# Design review: an antibody Fv against a plant prolyl isomerase

The target was a peptidyl-prolyl cis-trans isomerase from green plants, or possibly one domain of it. The site consisted mostly of loops, with contributions from a short helix and from strands.

Target sequence: MLWSLLGNFLALCASGYYDGTIFHRNIKGFMIQGGDPTGTGKGGTSIWGKKFNDEIRESLKHNARGVLSMANSGPNTNGSQFFITYGKQPHLNGLYTVFGRVIHGFEVLDLMEKTQTGTGDRPLAEIRINRVTIHANPLAG

Starting Fv: VH: QVQLVQSGAEVKKPGASVKVSCKAFGYTFTDYLIHWVRQAPGQGLEWVGWIRFGSGKTRYAQKFQGRVTMTRDTSISTAYMELSRLRSDDTAVYYCARLVLMTGNNLDSWGQGTMVTVSS VL: DIQMTQSPSSVSASVGDRVTIACQASQYIDEFLNWYQQRPGKAPQLLIYAASKLHSGVPSRFSGSGSGTDFTLTINSLQPEDFATYYCQQSESNLLTFGGGTKLEIK

Modelled complex:
Amino acid sequence: MLWSLLGNFLALCASGYYDGTIFHRNIKGFMIQGGDPTGTGKGGTSIWGKKFNDEIRESLKHNARGVLSMANSGPNTNGSQFFITYGKQPHLNGLYTVFGRVIHGFEVLDLMEKTQTGTGDRPLAEIRINRVTIHANPLAG
Amino acid sequence: QVQLVQSGAEVKKPGASVKVSCKAFGYTFTDYLIHWVRQAPGQGLEWVGWIRFGSGKTRYAQKFQGRVTMTRDTSISTAYMELSRLRSDDTAVYYCARLVLMTGNNLDSWGQGTMVTVSS
Amino acid sequence: DIQMTQSPSSVSASVGDRVTIACQASQYIDEFLNWYQQRPGKAPQLLIYAASKLHSGVPSRFSGSGSGTDFTLTINSLQPEDFATYYCQQSESNLLTFGGGTKLEIK
């Protein structure tokens, strides 16, 4: 497998781990963060049940709206939490692992960004992942 | 409130080294950079480098590459900057400043500064 | 390296005046520009981030504008406590560069 982090994300998707999870943290002009089944921002684990290493690629940057990257609590602490950028976030380059990008549905991202937030940047109106469908798995083998 | 408290002023001779500390007080975010920025007397601000507090990963301005080492001790919430082979033009106030990575892209907390004087 | 050029290097103004400070980047940095205030003998403090957003606790008389390469800090009703040096700083990368500073002296 070329990327353990991408494999983890796809396995979590396939297992239904993200189904019903919320985006617990939303910062307009910056990013939206989710992937924590507890909904608190302190939870989530990998498909292996433990934290795992970063897989930073210099050519993969937080250089646009809709970039997918793994959230962490410091280097090599990846689990299940991820974020989607609302725009270019260059200060995150080299510190967070980019693993994908939005290719369709930017109008949904626009609606998410407009959602009002309260304490801790938490959306006042819940933003929830209902289900994840995997159309093609590039790591299938 | 988070405060960054730096070690006291230093007087050094050319060729020596200096190590400045920066201790964080208050709530500690888990993922932040400590930037080091210096200011020579009567001059502007000059970036020296950063350390990512959790991992110890560093990045230095090219000017200081090979002369600066940044470290940290997570058990006492303290970052360090060591500058070697000091020259008179290293005389400056050295600031530490924090960037909390997942809240924005700005230096929201600064230490009080440490004056380093290099004189023969 | 992204070079940041501030102008003017100093300005004298009276309480109540409107003061404008300019900052120019050597290449496009979108809105990734911060402004800091440094009072004499003190550390810099964040005023404005992302070109136009006020940091918590900053009085509304401060405003920032611009994108791309040209940016402006404006103080709309100068107060005695605004006597300070102001720095812009590009945040396009985590390799920081600062403008040369603008010293604001109150007449």
């Amino acid at each position: 497998m070329l990327w353990s982090l991408l494999g983890n994300f796809l396995a979590l998707c396939a297992s239904g781990y993200y189904d019903g999870t919320i985006f617990h943290r939303n910062i307009k002009g910056f990013m939206i963060q989710g992937g924590d089944p507890t909904g608190t921002g302190k939870g989530g684990t990998s498909i292996w049940g433990k934290k795992f290493n970063d897989e930073i690629r210099e050519s993969l940057k937080h250089n646009a709206r809709g970039v997918l990257s793994m959230a962490n609590s410091g280097p090599n602490t990846n689990g299940s939490q991820f974020f989607i950028t609302y725009g270019k976030q260059p200060h995150l380059n080299g510190l967070y692992t980019v693993f994908g990008r939005v290719i369709h549905g930017f109008e949904v991202l626009d609606l998410m960004e407009k959602t009002q937030t309260g304490t801790g940047d938490r959306p006042l109106a819940e933003i929830r992942i209902n289900r994840v469908t995997i159309h093609a798995n590039p790591l299938a083998g | 409130q988070v405060q960054l408290v730096q070690s006291g002023a230093e007087v050094k001779k050319p060729g020596a080294s200096v190590k400045v500390s920066c201790k964080a007080f208050g709530y500690t975010f888990t993922d932040y950079l400590i930037h080091w920025v210096r200011q020579a007397p009567g001059q502007g601000l000059e970036w020296v480098g950063w350390i990512r507090f959790g991992s110890g990963k560093t990045r230095y301005a090219q000017k200081f590459q090979g002369r600066v080492t940044m470290t940290r001790d997570t058990s006492i919430s303290t970052a360090y900057m060591e500058l070697s082979r000091l020259r008179s033009d290293d005389t400056a106030v050295y600031y530490c400043a924090r960037l909390v990575l997942m809240t924005g892209n700005n230096l929201d907390s600064w230490g009080q500064g440490t004056m380093v004087t290099v004189s023969s | 390296d992204i070079q940041m050029t501030q102008s003017p290097s100093s300005v004298s103004a009276s309480v109540g005046d409107r003061v404008t400070i300019a900052c120019q980047a050597s290449q496009y940095i979108d809105e990734f520009l911060n402004w800091y205030q440094q009072r004499p003998g003190k550390a810099p403090q964040l005023l404005i981030y992302a070109a136009s957003k006020l940091h918590s606790g900053v009085p509304s008389r401060f405003s920032g504008s611009g994108s791309g390469t040209d940016f402006t800090l404006t103080i709309n009703s100068l107060q005695p406590e605004d006597f300070a040096t102001y720095y812009c700083q590009q945040s396009e990368s985590n390799l920081l560069t600062f403008g040369g500073g603008t010293k604001l002296e109150i007449k």

Numbering is sequential along each chain and follows no antibody scheme. Binder residues are marked VH or VL. On the target, the site comprised helical Pro90, His91 and Leu92; strand residues Ile27, Phe30 and Asp121; and loop residues Lys61, Asn72 to Pro75, Lys88, and Asn93 to Tyr96. All structures and binding outcomes here were predicted by a model, and none was measured.

## 1. VH M102K

VH Met102, in CDR-H3, lay against target Met31, Phe83, Leu92 and Tyr96, and its backbone hydrogen-bonded to Arg25. With M102K logged, predicted affinity worsened. No reliable pose emerged. On its own, lysine probably surrendered methionine's hydrophobic contacts without securing a replacement.

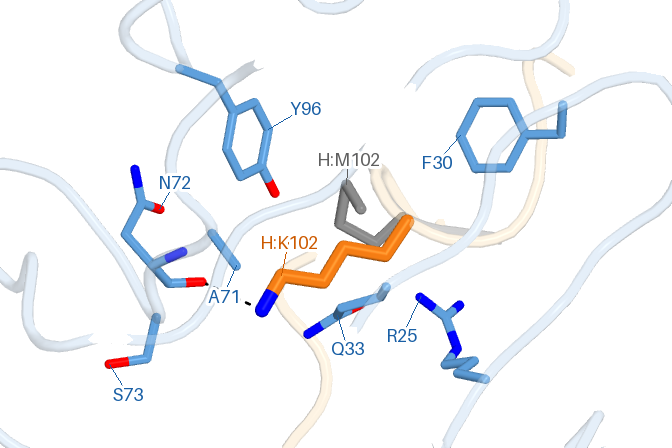
VH M102K, with the old side chain gray, the new one orange, and target residues including Arg25, Phe30 and Tyr96 blue. Dashes in these pictures mark polar contacts in a single prediction; the discussion ignores those that don't recur across predictions.

## 2. VH L101I

VH Leu101 touched target Leu92, Leu95 and Tyr96 and made a backbone hydrogen bond to His91. It seemed that L101I left predicted affinity lower. The mutant could not be placed with confidence. Isoleucine is similarly hydrophobic but branches nearer the backbone, so shape probably mattered.

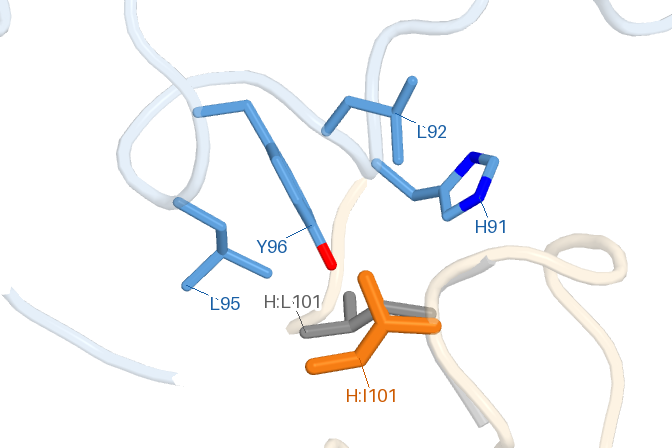
VH L101I beside target His91, Leu92, Leu95 and Tyr96.

## 3. VH L99S

VH Leu99 only grazed target His91. In the event of L99S, affinity was expected to decrease sharply. The pose was uncertain, and so faint a contact hardly explained the loss. The leucine may have supported the conformation of CDR-H3.

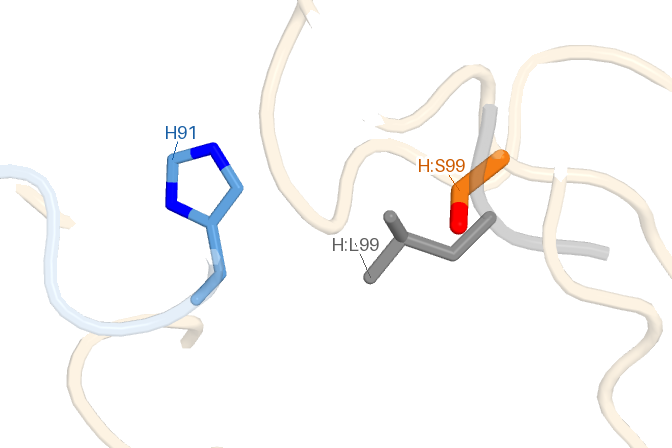
VH L99S beside target His91.

## 4. VH M102G and G104N

VH Met102 occupied the hydrophobic patch around target Phe83, while the backbone of VH Gly104 hydrogen-bonded to target His91. The model suggested that the pair left affinity far lower than before. It offered no dependable pose. Lost packing or an altered loop conformation could have been responsible, but the two mutations were not separated.

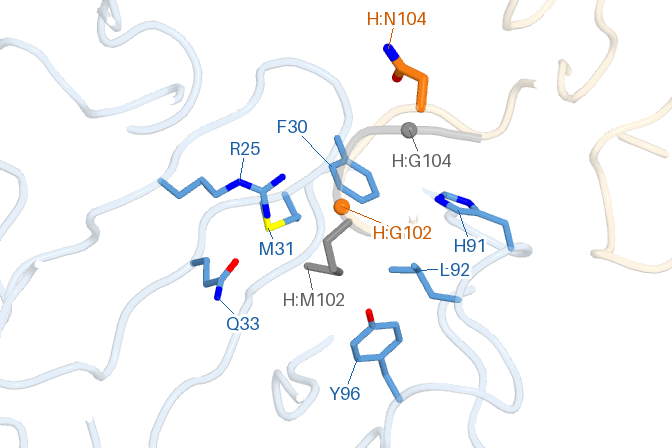
VH M102G and G104N near target Arg25, Met31, His91, Leu92 and Tyr96.

## 5. VH K57Q

VH Lys57, in CDR-H2, hydrogen-bonded to the backbone of target Gly94. With K57Q logged, predicted affinity improved, and this mutant became the parent sequence. VH Gln57 only brushed target Pro75, Gly94 and Leu95, while VH Arg52 gained contact with target Gly74. Removing a positive charge near that arginine may have helped the loop settle.

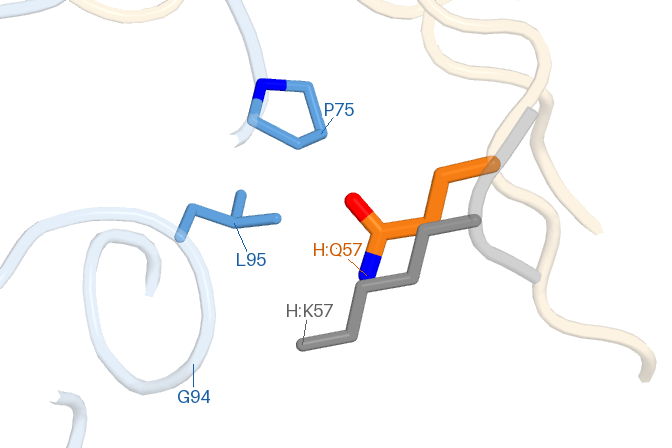
VH K57Q beside target Pro75, Gly94 and Leu95.

## 6. VH L101F and VL N94H

In the new parent sequence, VH Leu101 touched target Leu95 and Tyr96 and kept its backbone bond to His91. VL Asn94 rested against target His91 and hydrogen-bonded to its backbone. The two mutations seemed to leave computed affinity much lower. No trustworthy pose resulted, though either new ring could have crowded that histidine.

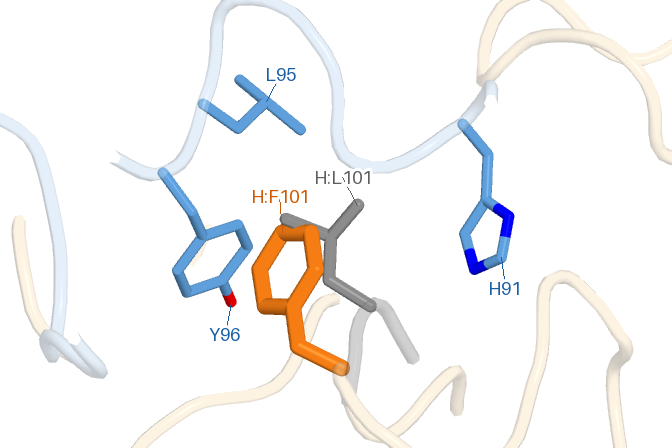
VH L101F beside target His91, Leu95 and Tyr96.

## 7. VL E92P

VL Glu92, in CDR-L3, formed a salt bridge with target Lys88. In the event of E92P, affinity was predicted to decrease. The proline lay against target Pro90 instead, and that nonpolar contact apparently did not repay the lost charge pair.

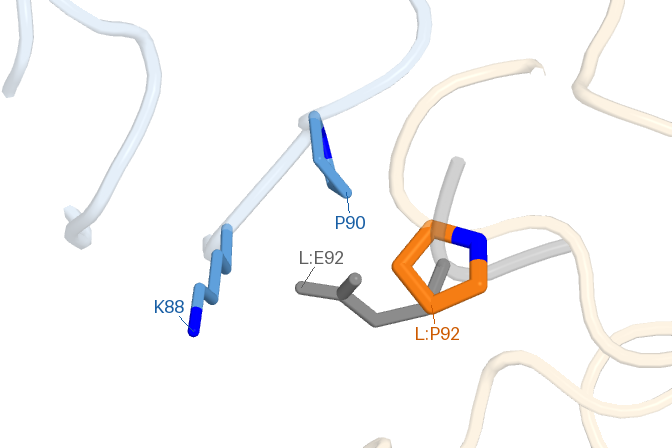
VL E92P beside target Lys88 and Pro90.

## 8. VH L101W and VL E92V

VH Leu101 sat against target Leu95 and Tyr96, and VL Glu92 paired with target Lys88. The model suggested that these mutations left affinity far lower. The complex was not reliably modelled. Tryptophan's bulk and the missing acid could each have contributed.

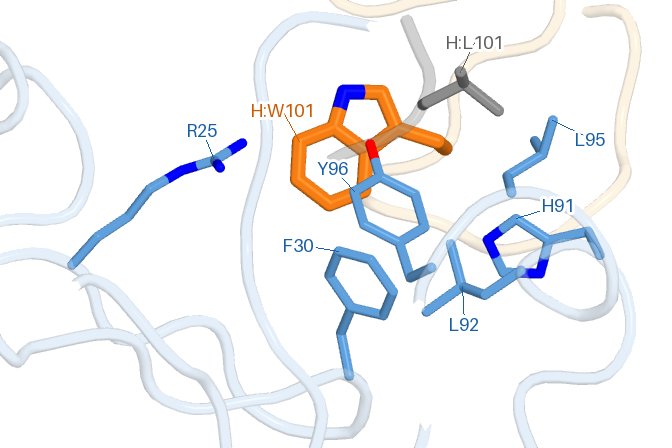
VH L101W among target Phe30, His91, Leu92, Leu95 and Tyr96.

## 9. VH L101F

This mutant changed only VH Leu101, the neighbour of target His91, Leu95 and Tyr96. With L101F logged, predicted affinity worsened greatly. The pose was again uncertain. Phenylalanine thus sufficed for a large loss without VL N94H, probably because a rigid ring fitted poorly in leucine's space.

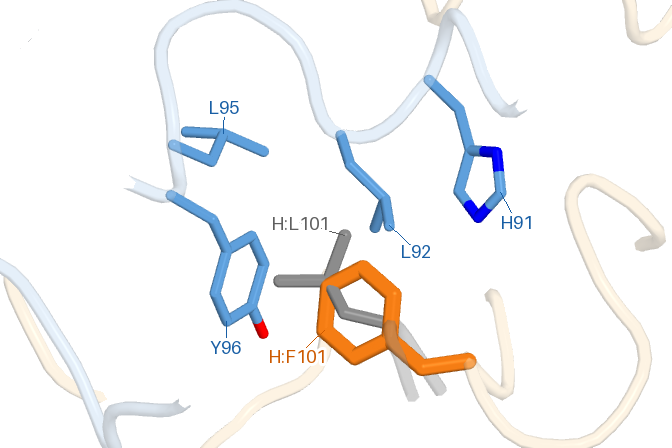
VH L101F laid onto the earlier design's pose, with target His91, Leu92, Leu95 and Tyr96.

## 10. VH D31N and VL E92F

VH Asp31, in CDR-H1, touched target Ser73 and hydrogen-bonded to Tyr96, while VL Glu92 bridged to target Lys88. It seemed that the pair left predicted affinity lower. VH Asn31 kept the hydrogen bond, but VL Phe92 merely skimmed target Pro90, and VH Leu101 lost its backbone bond to target His91. Losing the salt bridge was a plausible cause, as in mutant 7, although neither mutation was tested alone.

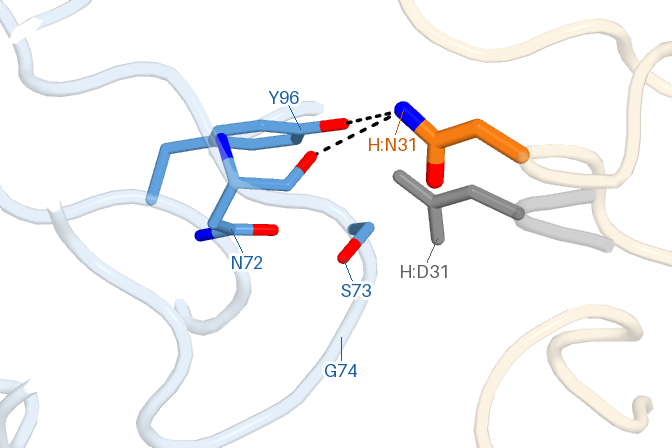
VH D31N beside target Asn72, Ser73, Gly74 and Tyr96.

## 11. VH R52L

VH Arg52, in CDR-H2, hydrogen-bonded to target Asn72 and lay against Gly74 and Leu95. In the event of R52L, affinity was expected to fall steeply. No convincing pose was found. Leucine probably lacked the reach and hydrogen-bond donors needed between these target loops.

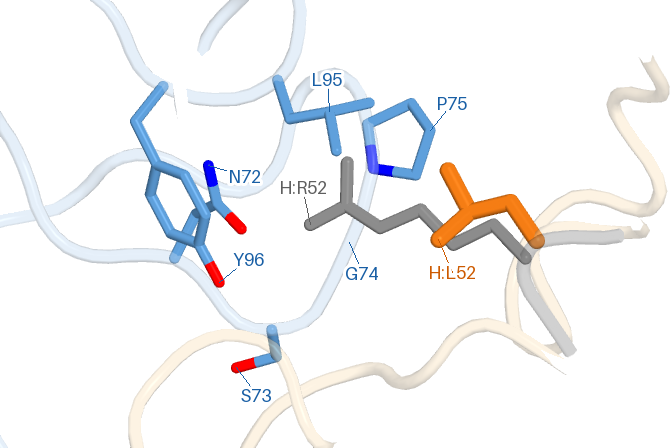
VH R52L near target Asn72, Gly74, Leu95 and Tyr96.

## 12. VH M102V

VH Met102 still reached target Met31, Phe83, Leu92 and Tyr96. The model suggested that M102V left affinity much lower than before. The mutant's placement was unreliable. Valine was presumably too short to reach the patch, so hydrophobicity alone appeared insufficient.

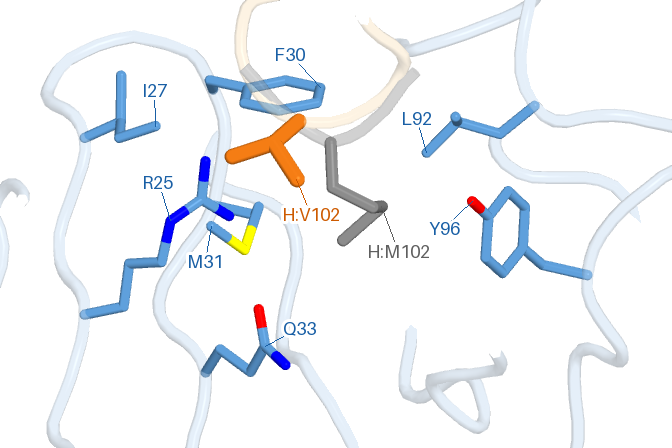
VH M102V laid onto the earlier design's pose, near target Phe30, Met31, Leu92 and Tyr96.

## 13. VH D31L and T103V

VH Asp31 contacted target Ser73 and Tyr96, whereas VH Thr103 only brushed target Arg25, Ile27 and Phe30. With both mutations logged, predicted affinity worsened greatly. The model settled on no clear pose. Each replaced a polar group with a hydrophobic one, possibly costing hydrogen bonds, but their shares of the loss were unknown.

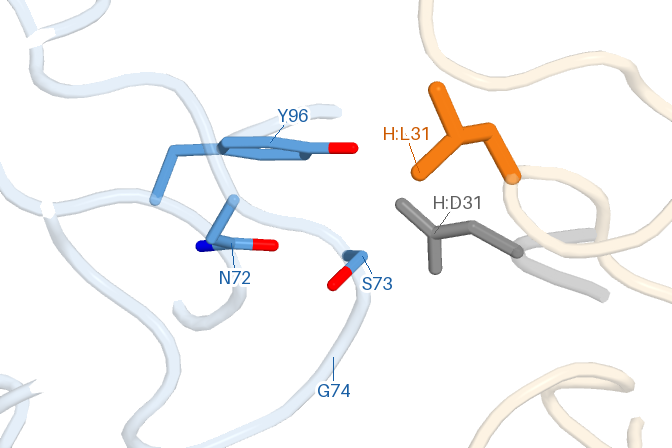
VH D31L beside target Asn72, Ser73, Gly74 and Tyr96.

## 14. VH T103K and N105P

VH Thr103 lightly touched target Arg25, Ile27 and Phe30, and VH Asn105 rested on target His91. The pair seemed to leave computed affinity lower. VH Lys103 grazed target Phe30, and VH Pro105 kept the histidine contact. However, VH Met102 lost target Leu92, and VH Gly104 lost its backbone bond to target His91, suggesting that CDR-H3 had shifted without compensation.

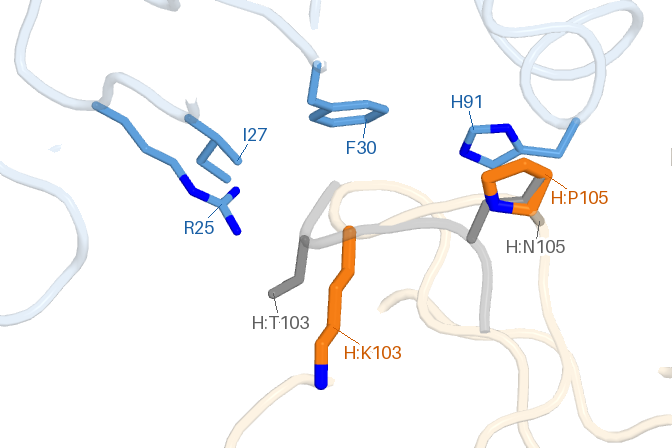
VH T103K and N105P near target Arg25, Ile27, Phe30 and His91.

## 15. VH M102K and N105P

VH Met102 lay in its hydrophobic patch with a backbone bond to target Arg25, and VH Asn105 touched target His91. In the event of both mutations, affinity was predicted to increase. This mutant, which retained VH K57Q, became the parent sequence.

VH Lys102 lay along target Ile27 and Phe30 and formed a salt bridge with Asp121, while VH Pro105 met target Pro90 and His91. VH Leu99 and VH Leu101 gained packing against that histidine, and VL Glu31 paired with target Lys88. In exchange, VH Asp31 lost target Ser73, and VH Arg52 lost target Asn72 and Gly74.

M102K had fared worse alone, as had N105P alongside T103K, so the credit belonged to the pair. Proline may have shaped the loop so that lysine's aliphatic stem found nonpolar surface and its charged tip found the aspartate.

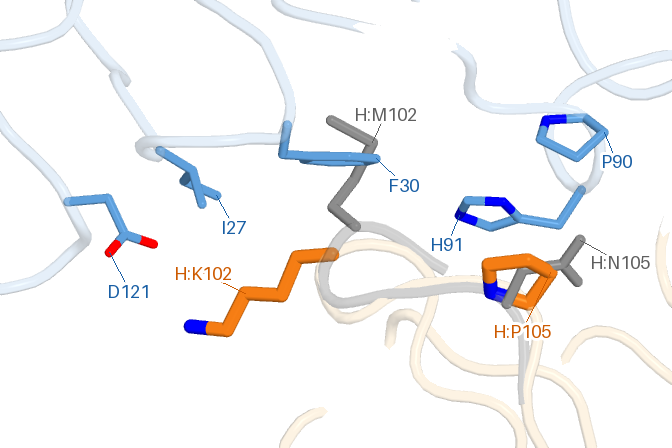
VH M102K and N105P, with the old binder laid onto the new pose, near target Ile27, Phe30, Pro90, His91 and Asp121.

## 16. VH F29D and T103K

Neither VH Phe29, in CDR-H1, nor VH Thr103 made persistent contact with the target in this parent sequence. The model suggested that the pair left affinity higher than before, and both mutations were carried forward. Neither new residue touched the target steadily, so the contacts did not explain the gain.

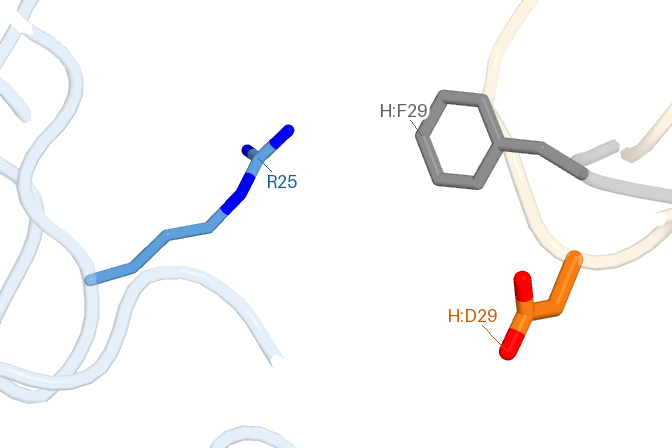
VH F29D shown with target Arg25.

## 17. VH L101Q

VH Leu101 nestled against target His91, Leu92 and Leu95, with its backbone bonded to the histidine. With L101Q logged, predicted affinity worsened greatly. VH Gln101 touched target Phe30 and His91 but lacked the backbone bond and the leucine contacts, and VH Lys102 lost target Phe30. VH Arg52 regained its bond to target Asn72, and VL Asp30 gained packing against target Lys88. These gains apparently could not offset placing a polar amide in a hydrophobic position.

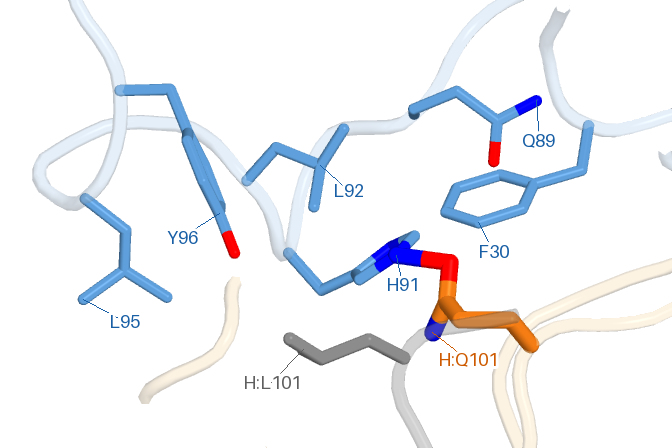
VH L101Q among target Phe30, His91, Leu92 and Leu95.

## What the predictions favored

The best design was mutant 16, carrying VH F29D, K57Q, M102K, T103K and N105P with VL unchanged. Its predicted binding was far better than that of the starting Fv, and its interface was modelled with confidence.

Final Fv: VH: QVQLVQSGAEVKKPGASVKVSCKAFGYTDTDYLIHWVRQAPGQGLEWVGWIRFGSGQTRYAQKFQGRVTMTRDTSISTAYMELSRLRSDDTAVYYCARLVLKKGPNLDSWGQGTMVTVSS VL: DIQMTQSPSSVSASVGDRVTIACQASQYIDEFLNWYQQRPGKAPQLLIYAASKLHSGVPSRFSGSGSGTDFTLTINSLQPEDFATYYCQQSESNLLTFGGGTKLEIK

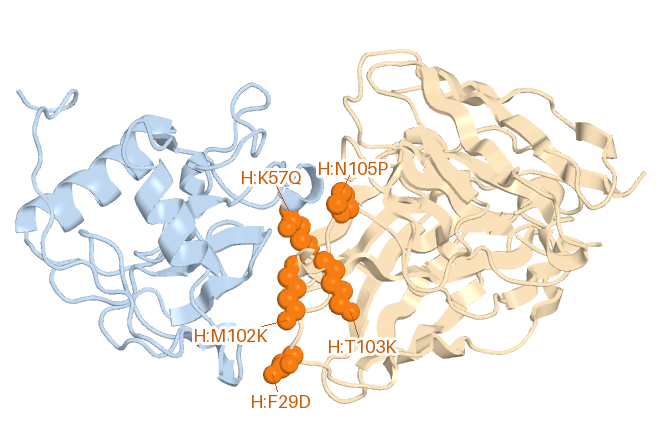
The whole final complex, with the target pale blue, the binder pale orange, and side chains that differ from the start as orange spheres.

The predictions favored a CDR-H3 that gathered VH Leu99, Leu101 and Pro105 around target His91. VH position 101 preferred leucine to every alternative tried. VH position 102 called for a long, flexible side chain: methionine in the original loop or, better, lysine reaching target Asp121 when accompanied by VH Pro105.

In CDR-H2, the favored arrangement put VH Trp50 against target Leu95, VH Arg52 in a hydrogen bond with target Tyr96, and neutral VH Gln57 against target Pro75. VL supplied acids for the target's lysines: VL Asp30 and Glu31 paired with Lys88, and VL Glu92 ultimately with Lys61. VL Phe32 covered target Lys88 and Pro90, and VL Asn94 bonded to the backbone of target His91. VH Trp50 and VL positions 30 to 32 were never mutated, so their importance rested on contacts alone.

The predictions argued against aromatic, beta-branched or polar replacements at VH 101, short residues at VH 102, serine at VH 99, leucine at VH 52, and removal of the acid at VL 92. They favored keeping VH Lys102 and Pro105 together.